# Minibinder mutants against a CENP-V/GFA domain-containing protein

The target is a CENP-V/GFA domain-containing protein.

Target sequence: MLEGSCHCGAVRWTFDGVPQDATACNCTVCRRYGVLWTYDFENERIRVSGQTKAYTRGKTLEFHFCPECGCVAYWRACFAQEDGRRRIAVNLRLTQPDAIAAIPIDHFDGLVSFDDLPRDGRCVRDMWF

Starting binder sequence: QNYSREEKLRMLERFARKHQGLDLEEYLHVFAAAQGRKKKKFSDKEREKIFEEMVKDILLIHQ

Computed backbone of the complex, before any changes:
């Protein structure tokens, strides 16, 4: 089980198992946050805790950050699916670097094509550390 | 950049899968229901309107 927290420790997340990918998105929001995402459903493989504030632009996604230290911790879909599940992604940079160093990068073009870009064999260690 | 209808369709399909975990049809119904427009079936005109709203929302978030 992987665990992450904001710098002050007030906002936390857990990921059950090992993330398959670290998504690096180039959209205008994600490049400013400088984050790597891993996706699942809330209360399945991902659980979150602690008081957050949300930045919402449009009608579908909330970007949650710690109001004390400012760390962006996760984004969450604004609404649940019909089966009650809610899509969520956590900021992998909030965990220990060694725990994520070998995870392959999912290069995602969130700016123009909204498609996965070709994998180049790089992992988190090769780009961000 | 101006997107063709085919490009918009692919954009929505990709966004639905990655950010919602849904196929496009499921995403359209969930998107509409969240705004108080829940129905068993939408007319073609209604679907086109919702489709365009979904595209605008994606562009607002990401660009």
């Amino acid at each position: 089980m992987l665990e992450g927290s904001c710098h002050c420790g007030a906002v936390r997340w857990t990921f059950d198992g090992v993330p398959q990918d670290a998504t690096a998105c180039n959209c205008t929001v994600c490049r400013r946050y400088g984050v790597l995402w891993t996706y699942d459903f809330e209360n399945e493989r991902i659980r979150v805790s602690g008081q957050t504030k949300a930045y919402t632009r449009g009608k579908t996604l909330e970007f949650h950050f710690c109001p004390e230290c400012g760390c962006v911790a996760y984004w969450r879909a604004c609404f649940a699916q019909e089966d009650g599940r809610r899509r969520i992604a956590v900021n992998l940079r909030l965990t220990q670097p060694d725990a994520i160093a070998a995870i392959p990068i999912d290069h995602f073009d969130g700016l123009v094509s909204f498609d996965d870009l070709p994998r180049d064999g790089r992992c988190v260690r090769d780009m961000w550390f | 950049q101006n997107y063709s209808r085919e490009e918009k369709l692919r954009m929505l399909e990709r966004f639905a899968r990655k950010h919602q975990g849904l196929d496009l049809e499921e995403y359209l119904h969930v998107f509409a229901a969240a705004q108080g427009r829940k129905k068993k079936k939408f007319s073609d005109k209604e679907r086109e309107k919702i489709f365009e709203e979904m595209v605008k929302d994606i562009l607002l978030i990401h660009q």

All structures and binding outcomes here come from computation, and none has been measured.

## Helix 1 and the C-terminal end

As modelled, R17W is a non-event for binding. Binder R17, in helix 1, only grazes target R87, and the tryptophan does the same, so the large ring finds no real packing partner. Nearby, binder R14 loses its hydrogen bond to the backbone of target S113 and its packing against target F114. The starting sequence remains the working design.

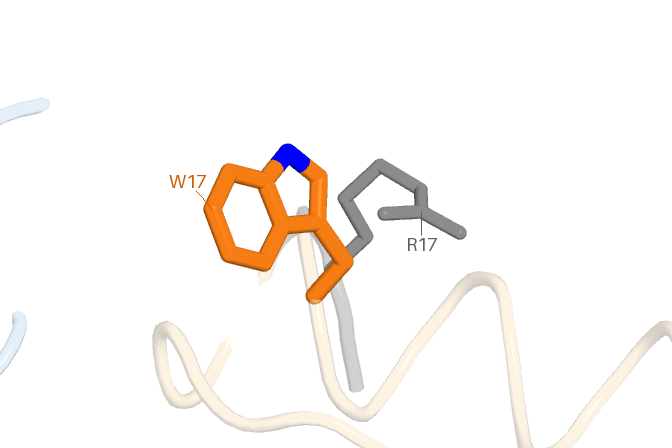
R17W, with the old side chain in gray and the new one in orange; target residues, blue in close-ups, are too distant to appear here. Dashes in these pictures mark polar contacts in a single prediction; the description keeps to bonds found in a majority of the models.

The next mutant, Q63R, is predicted to bind about as tightly as the working design. At the binder's C-terminus, arginine keeps the glutamine's hydrogen bond to the backbone of target L111. It also packs against that leucine and bonds to target T28 through its own backbone. These additions bring no evident benefit, and Q63 stays.

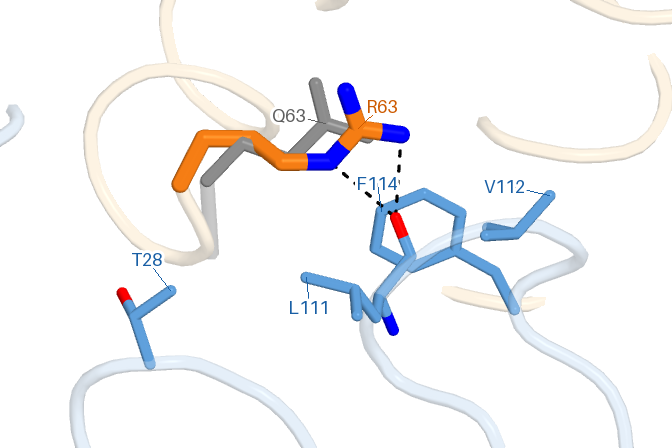
Q63R with target T28, L111, V112 and F114.

For I58G, we'd expect weaker binding than the working design's. Binder I58, in helix 3, rests against target F114, whereas the glycine mutant cannot be placed reliably on the target. Glycine removes the hydrophobic side chain and tends to destabilize helices, and either effect could explain the loss. I58 is retained.

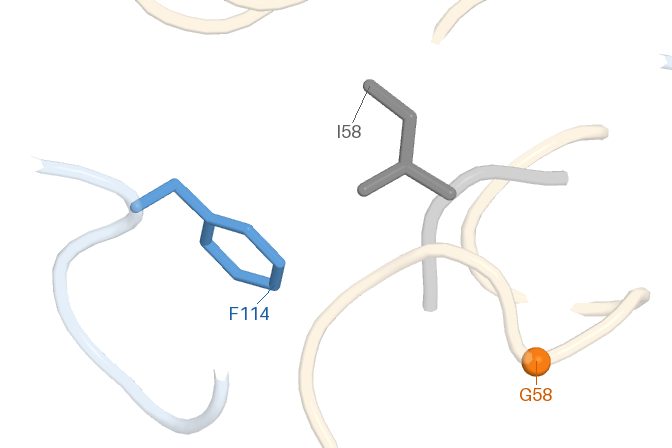
I58G beside target F114, with the mutant laid onto the earlier design's pose.

## The loop after helix 1 and the surrounding helices

G21S is predicted to leave the binder holding the target more tightly. In this binder loop, glycine lightly brushes target F41, Q81 and R87, and serine brushes only F41 and R87. Hydrogen bonds are lost from binder Y3 to the target V112 backbone and from the binder K18 backbone to target R87. The contacts do not explain the gain. G21S joins the working design.

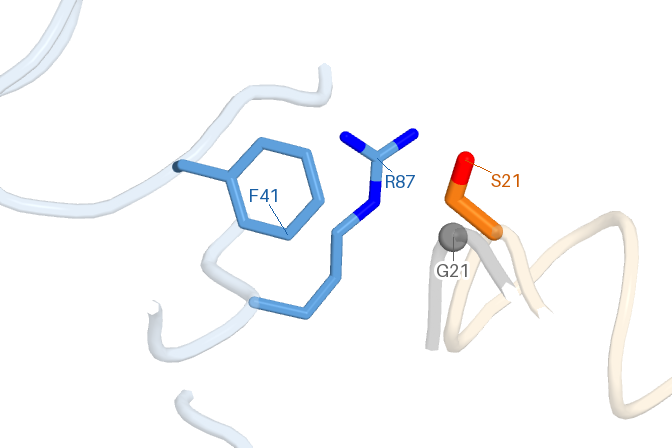
G21S with target F41 and R87.

Note on V30S: computed binding stays put. Binder V30, in helix 2, packs against target F79, and the smaller, polar serine still reaches that ring, although binder Q20 loses its own contact with it. Position 30 does not seem to need a hydrophobic side chain. The working design is unchanged.

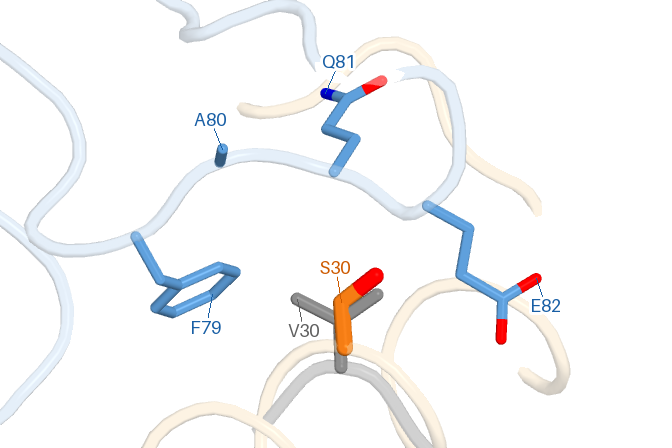
V30S with target F79, A80, Q81 and E82.

The verdict on K18V is that it is predicted to bind worse. Binder K18, in helix 1, forms salt bridges with target D106 and D116 and lies against target F108. Valine gives these up for packing on target Y39 and a backbone hydrogen bond to target R87. Binder R14 rearranges and picks up a salt bridge to target D116, but this apparently cannot replace the lysine's charge. K18 stays.

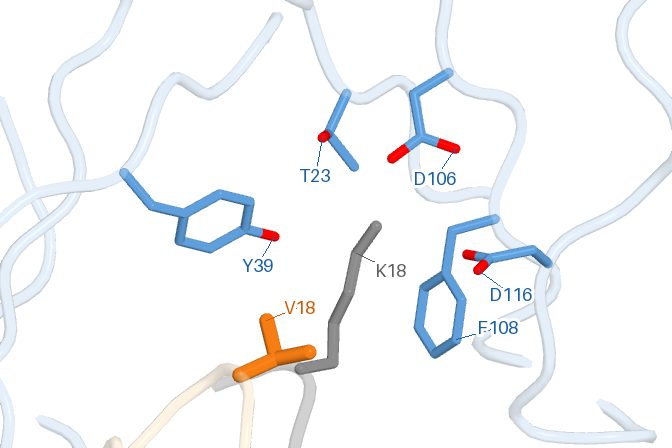
K18V with target T23, Y39, D106, F108 and D116.

As modelled, Y27W/D57Y/I61Y is a large loss for binding. In the working design, binder Y27 in helix 2 packs against target T60 and F79. In helix 3, binder D57 lies against target G58 and K59 and hydrogen-bonds to the K59 backbone and to T60, while binder I61 makes only glancing contacts. The mutant has no dependable bound structure. Enlarging all these side chains may crowd the area around target T60, but the blame cannot be assigned to any one mutation. None is kept.

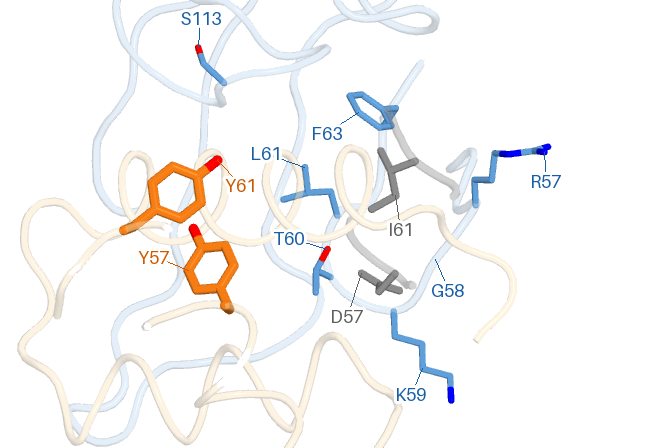
D57Y and I61Y, laid onto the earlier design's pose, with target R57 through L61, F63 and S113.

The next mutant, K18L, is predicted to be a looser binder than the working design. Leucine preserves the lysine's packing against target F108, and adds packing on target Y39 and a backbone hydrogen bond to target R87. Like valine, however, it cannot pair with target D106 and D116. The shared result suggests that positive charge matters more here than extra hydrophobic contact, and K18 is retained.

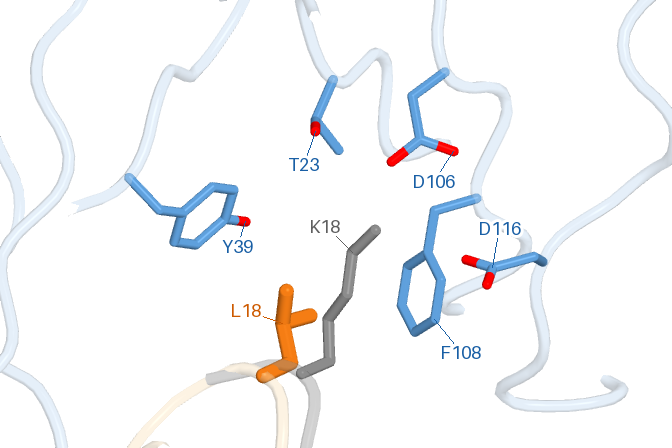
K18L with target T23, Y39, D106, F108 and D116.

## Binder loop positions 20 and 21

For S21F, we'd expect stronger binding than the working design's. Where serine only skims target F41 and R87, phenylalanine packs against target F79 and Q81, plausibly burying surface that a small residue leaves open. The neighbors adjust: binder Q20 lets go of target F79 and Q81, binder H19 shifts from target F108 to R87, and the binder K18 backbone regains its bond to target R87. F21 is carried forward.

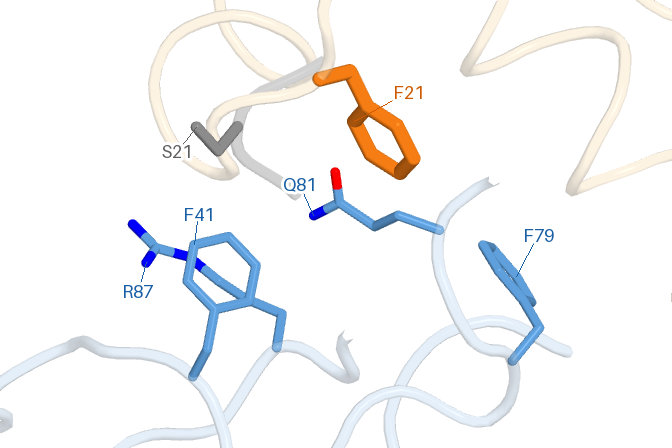
S21F with target F41, F79, Q81 and R87.

Q20N is predicted to leave the binder holding the target less tightly. Binder Q20 now packs against target F41 and R87. Asparagine has the same amide on a shorter side chain and reaches only F41, while binder F21 loses its contact with target F79. The glutamine's length may help seat the whole loop, and Q20 stays.

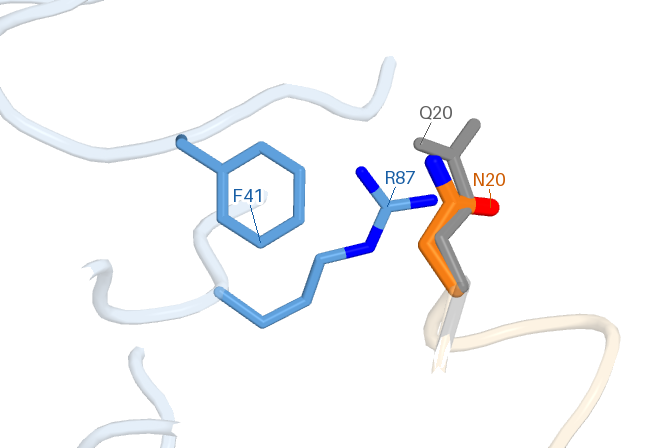
Q20N with target F41 and R87.

Note on Q20F/F21G/K56E: computed binding holds level. Binder F20 leaves target F41, keeps R87 and spreads onto target L61, W75, A77 and F79. Binder G21 gives up the packing on target F79 and Q81, and position 56 in helix 3 has no persistent target contact as lysine or glutamate. The ring gained may offset the ring lost, though the combined mutant cannot establish that. The working design is unchanged.

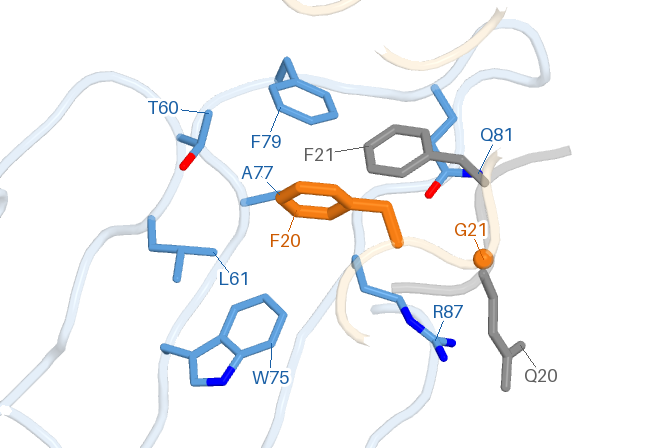
Q20F and F21G with target T60, L61, W75, A77, F79, Q81 and R87, the old binder laid onto the new pose.

## The helical faces

The verdict on D57W is that it is predicted to bind far worse. Binder D57 fits against target G58 and K59, hydrogen-bonding to the backbones of target K59 and T60 and to the T60 side chain. With tryptophan, no trustworthy pose emerges. A compact carboxylate suits the hydrogen-bond donors of a loop, and a bulky indole probably can neither fit there nor satisfy them. D57 is retained.

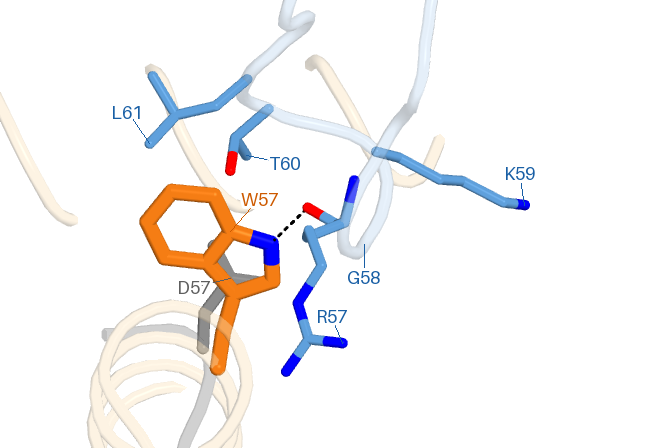
D57W with target R57, G58, K59, T60 and L61.

As modelled, R14N is a gain for binding. At this helix 1 position, asparagine keeps the arginine's hydrogen bond to the target S113 backbone and its packing on target F114 and D115, but loses the salt bridge to D115. Elsewhere, binder M11 gains contact with target V112, and the binder Q63 backbone bonds to target T28. The salt bridge appears dispensable, and the shorter side chain may let the binder settle more comfortably. N14 enters the working design.

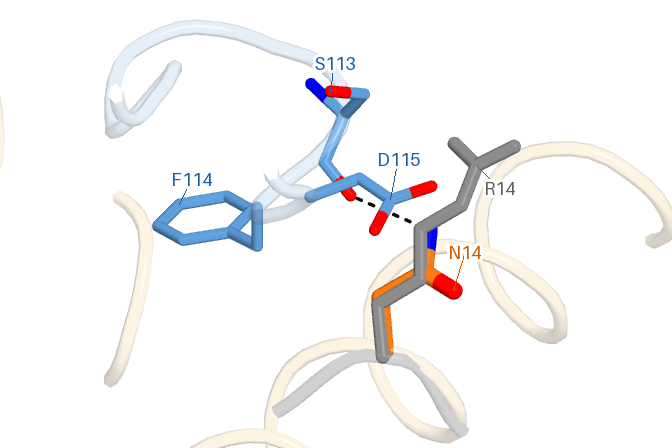
R14N with target S113, F114 and D115.

The next mutant, F15Y/H29R/V30S, is predicted to be a tighter binder than the working design. In helix 1, binder Y15 packs against target T60 and F114 as the phenylalanine does. In helix 2, binder H29 hardly reaches target E82, whereas R29 packs against it and forms a salt bridge. Binder S30 keeps the valine's contact with target F79 but drops Q81 and E82, and binder I61 gains packing on target F63. The new charge pair is a plausible contributor, but its effect is not isolated. All three mutations are carried forward.

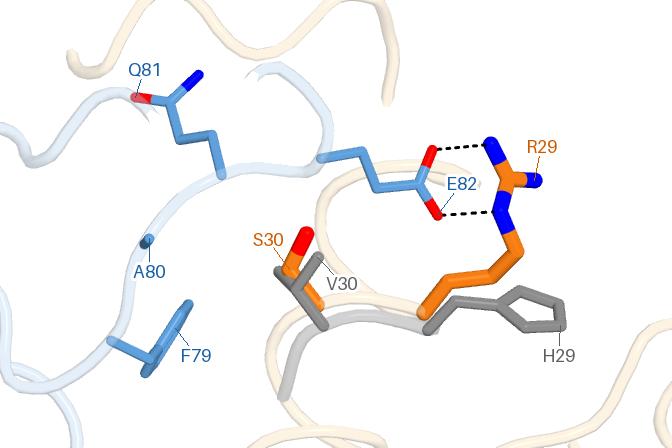
V30S and H29R with target F79, A80, Q81 and E82.

For R29K, we'd expect binding on par with the working design's. Lysine keeps the positive charge but only grazes target E82, losing the arginine's packing and salt bridge. That this costs so little argues against crediting the previous gain to that salt bridge alone. R29 stays.

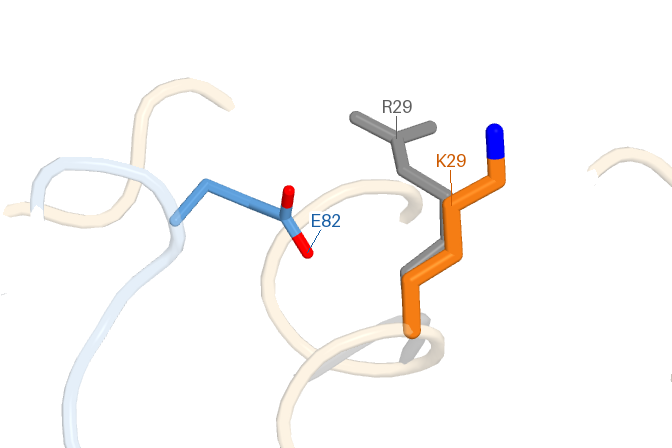
R29K with target E82.

H19M is predicted to leave the binder holding the target about as tightly. Binder H19, at the end of helix 1, lies against target W75 and R87. Methionine maintains that packing and adds a hydrogen bond from its backbone to R87, so filling the space seems to matter more than having an imidazole ring. The working design keeps H19.

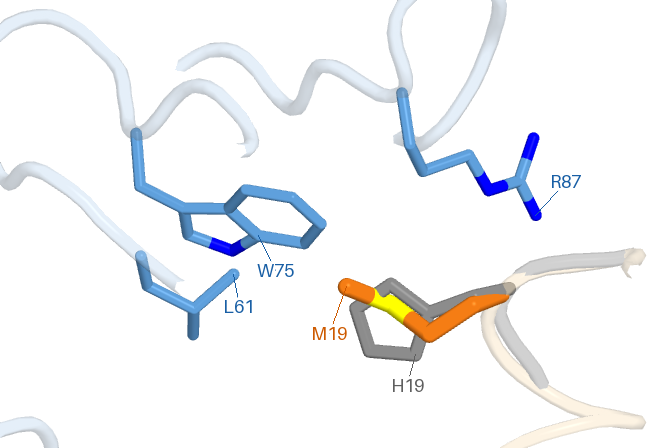
H19M with target L61, W75 and R87.

## Helix 3 at positions 57 and 58

Note on I58L: computed binding is essentially unchanged. Leucine packs against target F114 just as isoleucine does. Binder I61 loses its packing on target F63, and binder Q63 its backbone bond to target T28, without apparent cost. Taken with the glycine mutant, this suggests that position 58 needs hydrophobic bulk but tolerates different branching. I58 stays.

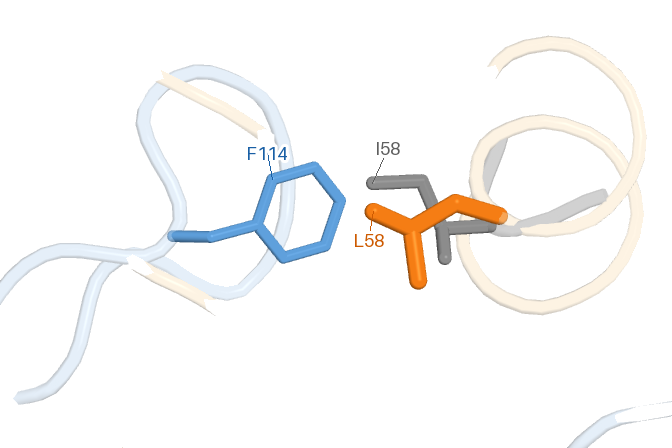
I58L with target F114.

The verdict on D57K is that it is predicted to bind far worse. Lysine makes only faint contact with target K59 and T60, and the aspartate's hydrogen bonds to that loop vanish. More distant contacts go too, including binder K18 with target Y39, binder F21 with target F79 and binder E26 with the target E82 backbone. The charged amine cannot accept hydrogen bonds and may be repelled by target R57 and K59. Since tryptophan also fares badly, loss of the carboxylate is the likely common cause. D57 is retained.

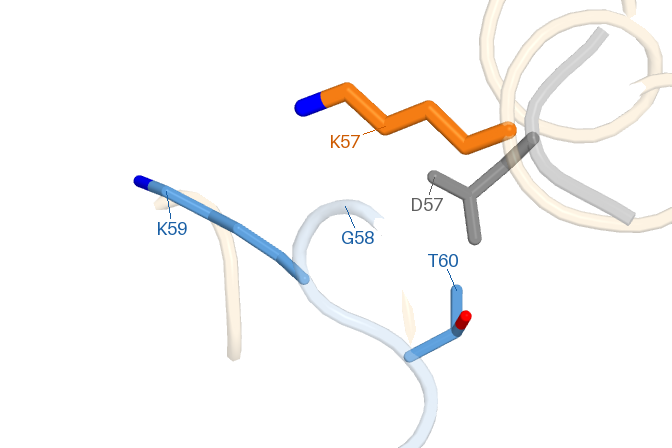
D57K with target G58, K59 and T60.

## The whole interface

The best design of the series carries R14N/F15Y/G21F/H29R/V30S relative to the start. It is predicted to bind far better than the starting binder, and its interface is modelled with confidence.

Final binder sequence: QNYSREEKLRMLENYARKHQFLDLEEYLRSFAAAQGRKKKKFSDKEREKIFEEMVKDILLIHQ

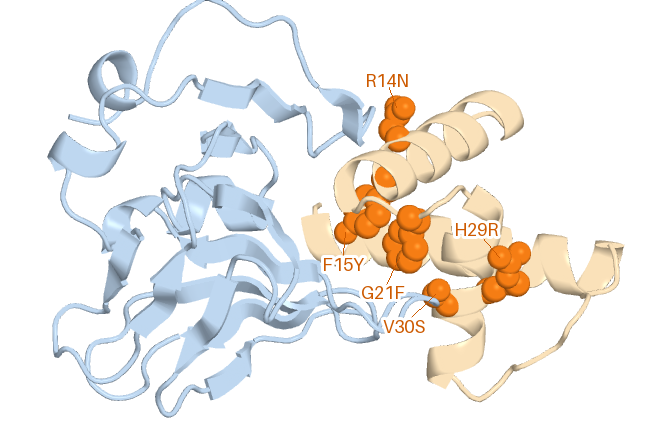
The final complex, with the target pale blue, the binder pale orange and the side chains that differ from the start as orange spheres.

The predictions favor a binder anchored by charged residues at positions 57 and 18. Aspartate at 57 hydrogen-bonds to the target loop at K59 and T60, and is the most sensitive of the residues tested singly. Lysine at 18 pairs with target D106 and D116 while packing against target Y39 and F108.

Around these anchors, the predictions favor covering the target's aromatic residues. Isoleucine or leucine at binder position 58 suits target F114, phenylalanine at 21 suits target F79, and histidine or methionine at 19 suits target W75. Alongside binder F21, glutamine at 20 spans target F41 and R87, although a combined mutant with the ring moved to 20 does about as well. Asparagine is preferred to arginine at 14, facing target S113 through D115. Binder Y15, R29 and S30 are supported as a set, with lysine equally acceptable at 29.

The changes to avoid, as modelled, are a bulky or positive residue at binder position 57, an uncharged aliphatic residue at 18, glycine at 58 and a shorter amide at 20. Tryptophan at 17 and arginine at 63 are tolerated but bring no predicted gain.